# A nanobody against trans-3-hydroxy-L-proline dehydratase

The target was trans-3-hydroxy-L-proline dehydratase (lhpH) from Colwellia psychrerythraea.

Target sequence: MTKNIAQAAVKFEQWQPKIEQESYLTINSLECHTGGEPLRIITSGFPVLKGNTILAKANDCKQNYDQLRRALMFEPRGHADMYGAIITDAERDDSHFGAVFIHNEGYSSMCGHAVIALTKTAVESGVVARTGDVTQVVIDVPCGQIYAMAYSHNNVVKHVSFQCVPSFVYAKDQQVEVDGIGMVQFDIAYGGAFYAYVQASSLGLSLVPEQQEKLIAYGRKIKQAIIPQFEINHPTTAELSFLYGVIFIDDSPNQDVHSRNVCIFADGELDRSPTGSGVSGRIALHHAKQQIVLNETITIESILASSFSVRAIETVCFAGFDAVIPEVTGDAYVCGKGQWFINAEDPLKYGFLLR

Starting nanobody, numbered sequentially along the chain: QVQLVESGGGLVQAGGSLRLSCAASEYDFTNYAMAWFRRAPGKEREFVAAINRTGGRTYYADSVKGRFTISRDHAKNTVSLQMNSLRPEDTAVYYCAIKWSWGMDSTPDQYNLWGQGTRVTVSA

Predicted starting complex, target first:
Amino acid sequence: MTKNIAQAAVKFEQWQPKIEQESYLTINSLECHTGGEPLRIITSGFPVLKGNTILAKANDCKQNYDQLRRALMFEPRGHADMYGAIITDAERDDSHFGAVFIHNEGYSSMCGHAVIALTKTAVESGVVARTGDVTQVVIDVPCGQIYAMAYSHNNVVKHVSFQCVPSFVYAKDQQVEVDGIGMVQFDIAYGGAFYAYVQASSLGLSLVPEQQEKLIAYGRKIKQAIIPQFEINHPTTAELSFLYGVIFIDDSPNQDVHSRNVCIFADGELDRSPTGSGVSGRIALHHAKQQIVLNETITIESILASSFSVRAIETVCFAGFDAVIPEVTGDAYVCGKGQWFINAEDPLKYGFLLR
Amino acid sequence: QVQLVESGGGLVQAGGSLRLSCAASEYDFTNYAMAWFRRAPGKEREFVAAINRTGGRTYYADSVKGRFTISRDHAKNTVSLQMNSLRPEDTAVYYCAIKWSWGMDSTPDQYNLWGQGTRVTVSA
């Protein structure tokens, strides 16, 4: 009897949970990356989140559905340093949609790489109708309202620029003693999240993939040392009053760019992109230090040598701070579509991380 | 915006029949259980019937068992309640509700999203 081996792959492809199998839940996604940083856009199957604000919806997810975040961010469906967005209804009447940002450790208030990917895919999928070669997309996120511009050529979005929230210096020229490292100098700035900015060379660090474990270890230690010694207060929103991460900065081996950023955020996650909210806080620092003028564009690399461009487009007064409005520009790519099954009988259904 | 829209309510004589329908907007409710609740004047919401996410299991309040049938159509993204042998005590506003979960529940607090309701009046 001859087996039909040519049909075996078709039968594997046709596998679906049977309708009578009540143990399966199905979640669908669009898989992207921006500068190497992943974005899993959750498109269907996730619970509708409660709350009148994006921040309230993120809290609903944290309180009631955090195991689903883990199922989608952790192995085997996700991986270490995985990132995602849950699409929601807009908080504001003049926004197109809202997004809750999720990752391995939890939730974030702002995610520039996600804004770039969401903007591209919103235009290319028809969620936002094209208005020519440049289409505006307005997204509600936990830290506020984001105005993004999709730049198209031949119906393909080639670049995305977005304006960040008012970005400002919180504290300059600070220092902290860190066990096993020594005295660490840093600045604190806000660009959608609060970061501590540290010169990598002052600690003997190189911003290269080969040092990723050391960069993560140092980022964790520095963040843990800063938190008990420095009060972080967001001027209008108490829920945003926390130090999100540490950004190491250094010169780049590429003479055509300004510098390099490596962000260690949350509980030791490494951003593969230059970090949109990070470069936003950084441009506020450069402007406050008189190192850059309005509308002067700089290009900042990630650990992977992918890049964002950033400029300060205007100055504003924000709750007593001298702030700027940054504009960040980058590229995203769609790299897949996902259909994910969560089986109630699976003892590993909510995922795991080994690294 | 995610919405549930009920239809099929109205005035009917005792012993008659009505069919309620609940349509979800263009949202994917594959992972949701669906239920009907009702509220008579001056009373709290009362469970009527539920159907699991696959359509393979149903549950009814004792007061409607044998007279009402819940069903769902995955292709049309709808849930229906066939109400036969209606009684004056069935007079209420009927609500469609959905719950993200593996299971069904008769408790209103467990449901994530509710319709606006459709009125059923059963005359003596």
């Amino acid at each position: 009897m001859t087996k039909n081996i040519a049909q075996a792959a078709v039968k594997f492809e046709q596998w679906q949970p049977k309708i009578e199998q009540e143990s399966y839940l199905t979640i669908n996604s669009l898989e992207c990356h921006t500068g190497g940083e992943p974005l899993r856009i959750i498109t269907s199957g996730f619970p509708v989140l409660k709350g009148n604000t994006i921040l309230a919806k993120a809290n609903d997810c944290k309180q009631n559905y955090d195991q689903l975040r883990r199922a989608l961010m952790f192995e085997p469906r996700g991986h270490a340093d995985m990132y995602g967005a849950i699409i929601t209804d807009a908080e504001r009447d003049d926004s197109h949609f809202g997004a809750v940002f999720i990752h391995n450790e939890g939730y974030s208030s702002m995610c520039g790489h996600a804004v770039i990917a969401l903007t591209k895919t919103a235009v290319e999928s028809g969620v936002v109708a094209r208005t020519g070669d440049v289409t505006q997309v307005v997204i509600d996120v936990p830290c506020g309202q984001i105005y993004a511009m999709a730049y198209s050529h031949n119906n393909v979005v080639k670049h995305v620029s977005f304006q960040c929230v008012p970005s400002f210096v919180y504290a300059k020229d600070q220092q902290v003693e860190v066990d096993g490292i020594g005295m660490v100098q840093f600045d604190i700035a806000y660009g959608g999240a609060f970061y501590a900015y540290v010169q990598a060379s002052s600690l003997g660090l190189s911003l290269v993939p080969e040092q990723q474990e050391k960069l993560i270890a140092y980022g964790r230690k520095i963040k843990q040392a800063i938190i008990p010694q420095f009060e972080i207060n967001h001027p209008t929103t108490a829920e945003l009053s926390f130090l999100y991460g540490v950004i190491f900065i250094d010169d780049s081996p590429n003479q055509d760019v300004h510098s390099r950023n490596v962000c260690i955020f949350a509980d030791g996650e490494l951003d593969r992109s230059p970090t949109g909210s990070g470069v936003s806080g950084r441009i506020a620092l450069h402007h406050a230090k008189q190192q850059i003028v309005l509308n002067e564009t700089i290009t900042i690399e990630s650990i992977l040598a992918s890049s964002f461009s950033v400029r300060a487009i205007e100055t504003v007064c924000f709750a007593g701070f001298d702030a700027v409005i940054p504009e960040v520009t980058g590229d995203a790519y769609v790299c897949g579509k996902g259909q994910w099954f969560i089986n109630a009988e699976d003892p590993l259904k909510y995922g795991f991380l080994l690294r | 915006q995610v919405q549930l829209v009920e239809s099929g309510g109205g005035l009917v004589q005792a012993g008659g029949s009505l069919r309620l329908s609940c349509a979800a907007s263009e949202y994917d409710f594959t992972n949701y259980a669906m239920a009907w609740f009702r509220r008579a004047p001056g009373k709290e919401r009362e469970f009527v019937a539920a159907i699991n996410r696959t359509g393979g299991r149903t549950y009814y309040a004792d007061s409607v068992k044998g007279r009402f049938t819940i069903s769902r159509d995955h292709a049309k993204n709808t849930v229906s309640l066939q109400m036969n042998s209606l009684r004056p005590e069935d007079t209420a506003v009927y609500y469609c509700a959905i719950k993200w979960s593996w299971g069904m529940d008769s408790t209103p607090d467990q449901y994530n999203l509710w319709g606006q309701g459709t009125r059923v009046t059963v005359s003596a």

All structures and changes in binding described here were computed, and none was checked by experiment.

## Side chains of CDR3 and CDR1

The first variant swapped W to L at position 102, in CDR3, and predicted binding was weaker. The tryptophan had lain against target S23, L25, I342 and A344 and formed a hydrogen bond to the backbone of S23. With leucine, the nanobody could not be placed reliably on the target. Leucine is smaller and has no side-chain donor, so lost surface and a lost bond were both plausible causes. The starting design remained the incumbent, the best so far and the basis for the next variant.

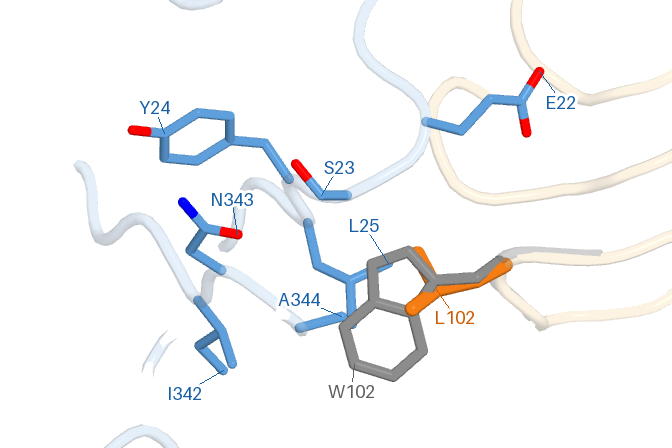
W to L at position 102 near target S23, L25, I342 and A344, with the old side chain gray, the new one orange and target residues blue. Throughout, dashed lines are the polar contacts of just the one model drawn; the discussion ignores those that don't recur across predictions.

Swapping D to N at position 28, in CDR1, was expected to hurt. The aspartate had touched target S44 and hydrogen-bonded to it, whereas the variant had no dependable binding geometry. Asparagine has nearly the same shape and can also bond to serine, so the charge may have mattered, although the contacts did not show why. The binder kept D28.

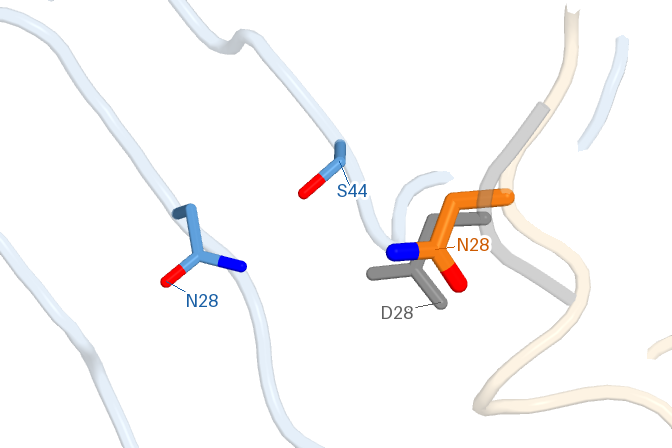
D to N at binder position 28, beside target N28 and S44.

The next variant combined W to Y at position 100 with S to G at position 101 and was predicted to stabilize the complex. Like the tryptophan, binder Y100 rested on target L25, P47 and L68 and bonded to the backbone of G45, but it also reached F46. Binder S101 had made no lasting contact, and G101 only grazed target L25. Elsewhere, binder W102 gained contact with target K349, while binder D28 lost its hydrogen bond to target S44.

The smaller ring may have fitted this largely nonpolar patch better, or glycine may have let the loop settle differently. Their effects were not separated, and both swaps entered the incumbent.

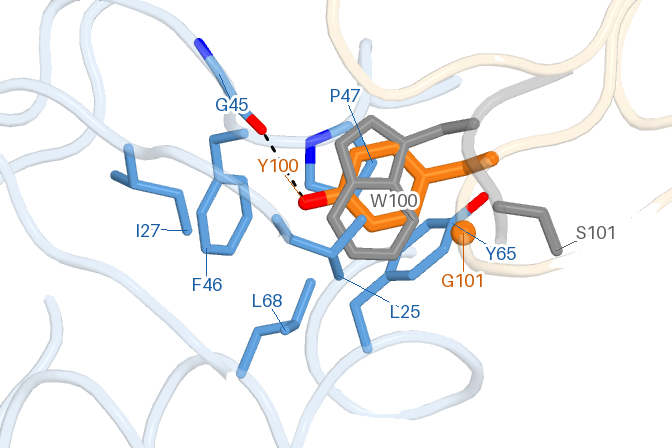
W to Y at position 100 and S to G at position 101, with target L25, G45, F46, P47 and L68.

Predicted binding was far weaker when Y to L at position 32 was paired with L to W at position 113. Binder Y32 had hydrogen-bonded to the backbone of target V48, while binder L113 had no steady partner. No trustworthy arrangement emerged for the variant. A leucine side chain cannot supply that bond, but the added bulk at 113 could also have contributed. Neither swap was kept.

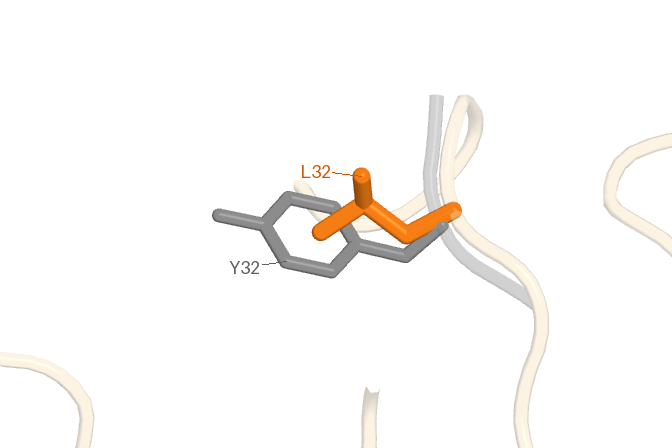
Y to L at position 32, with the old binder laid onto the new pose and no target residue near enough to draw.

## CDR2 and the neighboring loops

A variant with T to M at position 54 and W to F at position 102 was expected to be a weaker binder. In CDR2, M54 touched target I19 and E22 but lacked the threonine's hydrogen bond to the I19 backbone. Binder F102 still met target S23, L25 and A344, yet lost I342, K349, Y350 and the bond to the S23 backbone. Each swap removed a side-chain donor, which may have cost more than was regained when binder D28 bonded to target S44 again. The incumbent stood.

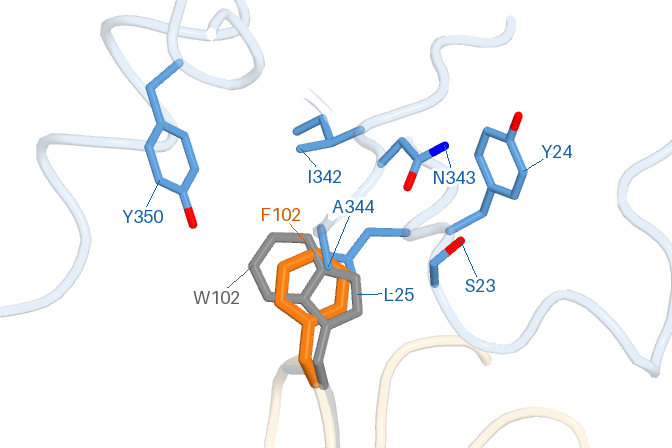
W to F at position 102, among target S23, L25, I342, A344 and Y350.

Together, N to Y at position 31, Y to I at position 32 and L to H at position 113 were predicted to destabilize the complex greatly. Binder N31 had leaned on target L25 and bonded to the backbones of T26 and G45, close to the bond from binder Y32 to target V48. The variant's placement was too uncertain for new contacts to be read. Disruption of these CDR1 backbone bonds was a reasonable inference, though no single swap could be blamed, and all were dropped.

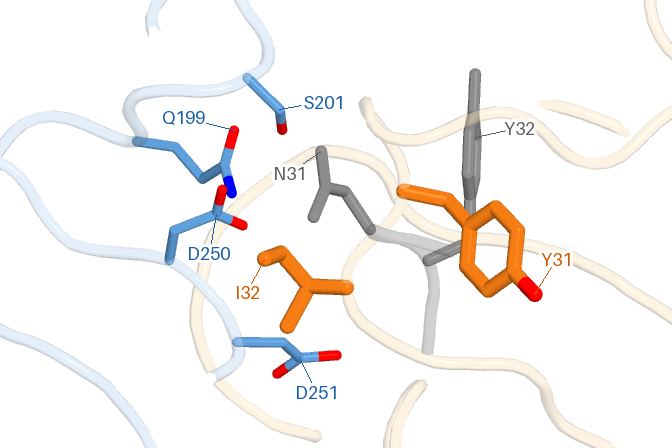
Y to I at position 32 and N to Y at position 31, with the old binder laid onto the new pose near target Q199, S201, D250 and D251.

R to H at position 53, made alongside Y to W at position 100, was predicted to be very harmful. Binder R53 had lain along target E22 and Y24 and bonded to the Y24 backbone, and binder Y100 had covered the patch around target F46. The variant found no convincing docking position. Histidine may have fitted poorly at 53, but tryptophan at 100, although accommodated in the starting design, had not been tried beside G101. The incumbent was unchanged.

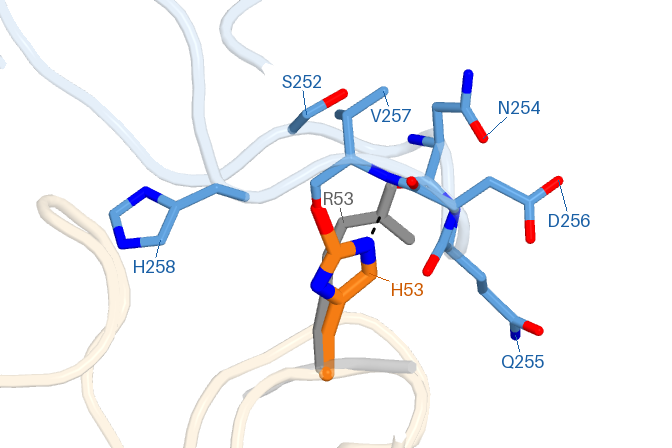
R to H at position 53, with the old binder laid onto the new pose near target N254, Q255, D256 and H258.

## The target segment around V48

Three swaps came next: R to K at position 57, N to D at position 112 and L to Y at position 113. This variant was expected to be a much stronger binder. Binder K57 preserved the arginine's contact and salt bridge with target E22. At binder position 112, a hydrogen bond to target Y65 gave way to one from the binder's backbone to target K50. Where leucine had made no steady contact, binder Y113 lay against target K50 and bonded to the backbone of V48.

Tyrosine suits such a site because its ring can rest on a lysine's hydrocarbon stem while its hydroxyl reaches the main chain. The negative charge of D112 may also have complemented target K50. The credit could not be divided, and all three swaps were carried forward.

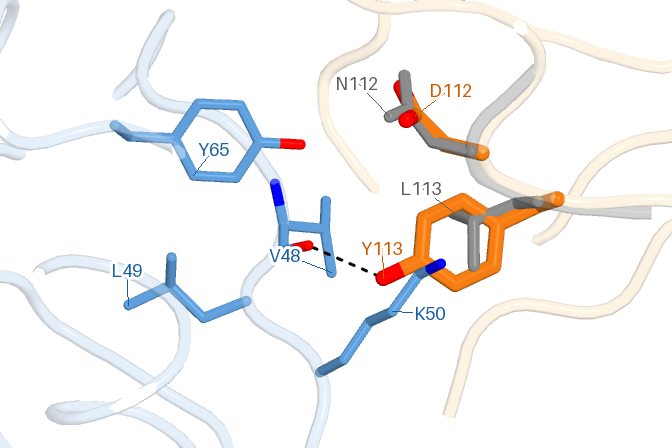
N to D at position 112 and L to Y at position 113, with target V48, L49, K50 and Y65.

Changing Y to W at position 27 made predicted binding weaker. The tyrosine had touched target V48 and D89 and hydrogen-bonded to D89. Tryptophan did the same and also reached target T88, so the contacts did not explain the decline. The incumbent retained Y27.

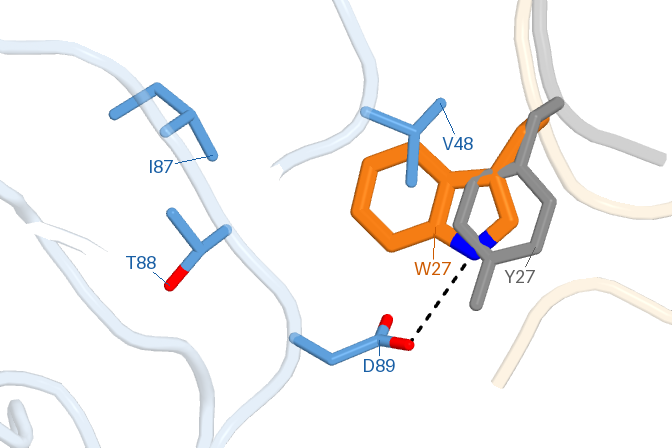
Y to W at position 27, beside target V48, T88 and D89.

## The target stretch from I19 to T26

The swap of R to N at position 53 was predicted to be harmless, though no real improvement. Asparagine kept the hydrogen bond to the backbone of target Y24 without packing against that residue. Binder Y32 gained contact with target P47, while binder Q1 and T54 lost bonds to target D89 and I19, respectively, and binder K57 lost its packing against target E22. A long, charged side chain thus seemed dispensable at 53 when the backbone bond survived. R53 stayed in the incumbent.

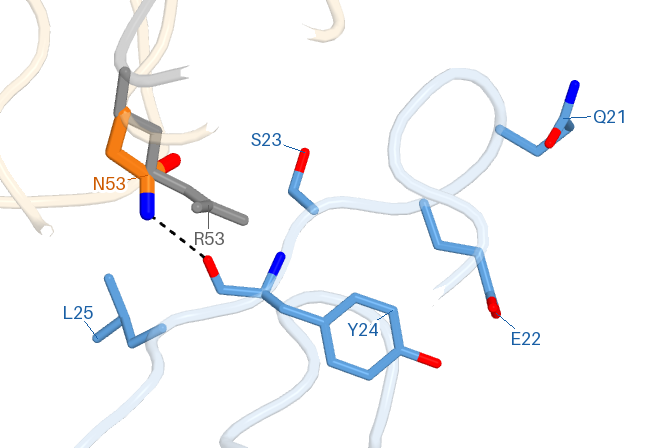
R to N at position 53, along target E22, S23, Y24 and L25.

A change from N to S at binder position 52 was expected to help. Both residues hydrogen-bonded to target E22, and the differences lay among their neighbors. Binder R53 gained a bond to the E22 backbone, and binder T54 both touched and bonded to E22, although K57 lost its salt bridge. The shorter serine probably let CDR2 close more snugly around the glutamate. This variant became the incumbent.

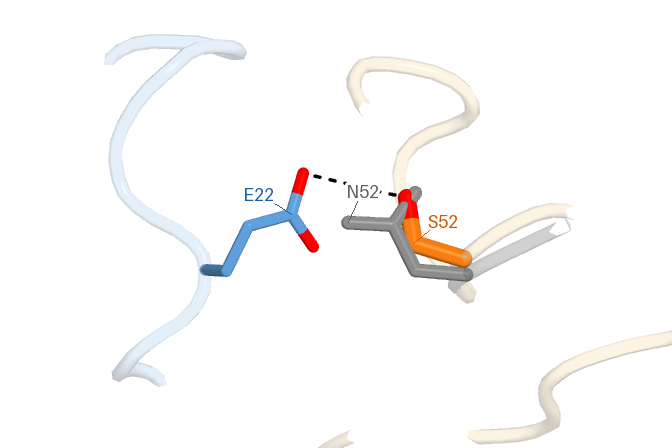
N to S at binder position 52, next to target E22.

With G to K at position 56 and W to Y at position 102, predicted binding was about the same. Binder K56 rested on target I19, which glycine had only brushed. Binder Y102 kept contact with target S23, L25 and A344 and added N343, but no longer packed against I342, K349 or Y350. Its hydrogen bond went to the backbone of I342 instead of S23. An aromatic ring with a donor may therefore have substituted for tryptophan, unless the lysine masked a loss. Neither swap was adopted.

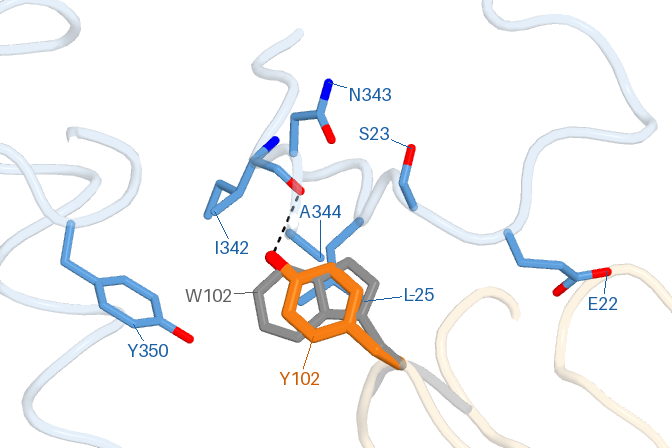
W to Y at position 102, among target S23, L25, I342, N343 and A344.

Swapping N to Q at position 31 was expected neither to help nor to hurt. The longer amide touched target T26 and G45 as well as L25, and kept the bond to the T26 backbone while losing that to G45. Binder Q1 gained a bond to target N52, binder Y32 met target P47, and binder T54 shifted its packing from target E22 to I19. Gains and losses apparently balanced, and N31 was retained.

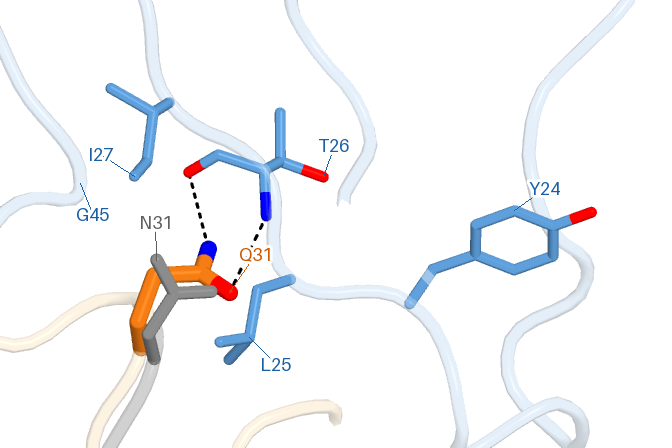
N to Q at position 31, with target L25, T26 and G45.

The combination of S to Y at position 52, G to Y at position 56 and W to L at position 102 was predicted to destabilize the complex. Binder Y52 touched target E22 without the serine's hydrogen bond, and binder R53 lost its bond to the E22 backbone. Binder L102 met target S23, Y24, L25 and A344, but gave up the S23 bond and the reach to I342, K349 and Y350. Packing by binder Y56 on target I19 and E20, and by binder Y32 on target P47, evidently did not compensate. The result agreed with the earlier leucine at 102, although the CDR2 swaps may have shared responsibility.

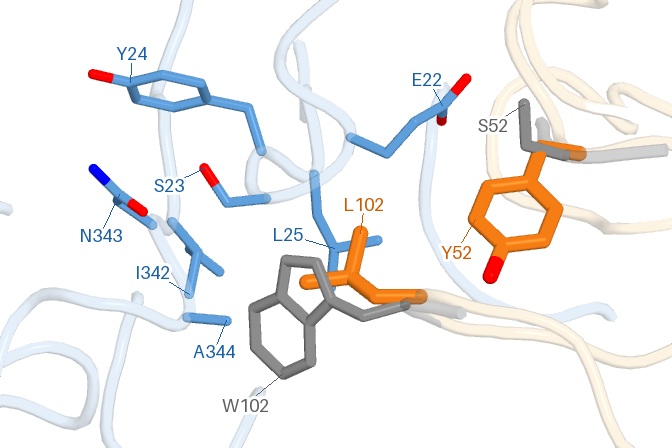
W to L at position 102 and S to Y at position 52, with target E22, S23, L25, I342 and A344.

## The interface as a whole

The best design was the incumbent that acquired S52, which also differed from the start by K57, Y100, G101, D112 and Y113. Its predicted binding was far stronger than that of the starting nanobody, and its interface was modelled with confidence.

Final sequence: QVQLVESGGGLVQAGGSLRLSCAASEYDFTNYAMAWFRRAPGKEREFVAAISRTGGKTYYADSVKGRFTISRDHAKNTVSLQMNSLRPEDTAVYYCAIKYGWGMDSTPDQYDYWGQGTRVTVSA

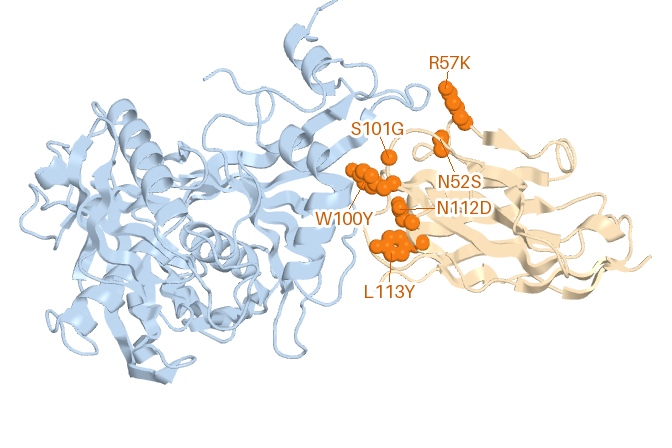
The whole final complex, with the target pale blue, the binder pale orange and side chains that differ from the start as orange spheres.

The predictions favored side chains that could pack against the target while hydrogen-bonding to its backbone. In CDR3, this meant tyrosine at 100, with glycine beside it, over target F46, P47 and L68. It also meant a large aromatic donor at 102, tryptophan or possibly tyrosine, and Y113 accompanied by D112 at target V48 and K50. In CDR1, the preferred residues were Y27, D28, an amide at 31 and Y32. CDR2 did best with a small hydroxyl side chain at 52 facing target E22, supported by backbone bonds from 53 and 54.

The predictions argued against leucine at 102, asparagine at 28 and tryptophan at 27, each tested alone. They also disfavored combinations that removed hydrogen-bonding groups from 32, 54 or 102, or placed a bulky ring at 52. Extra contact alone did not reliably strengthen predicted binding.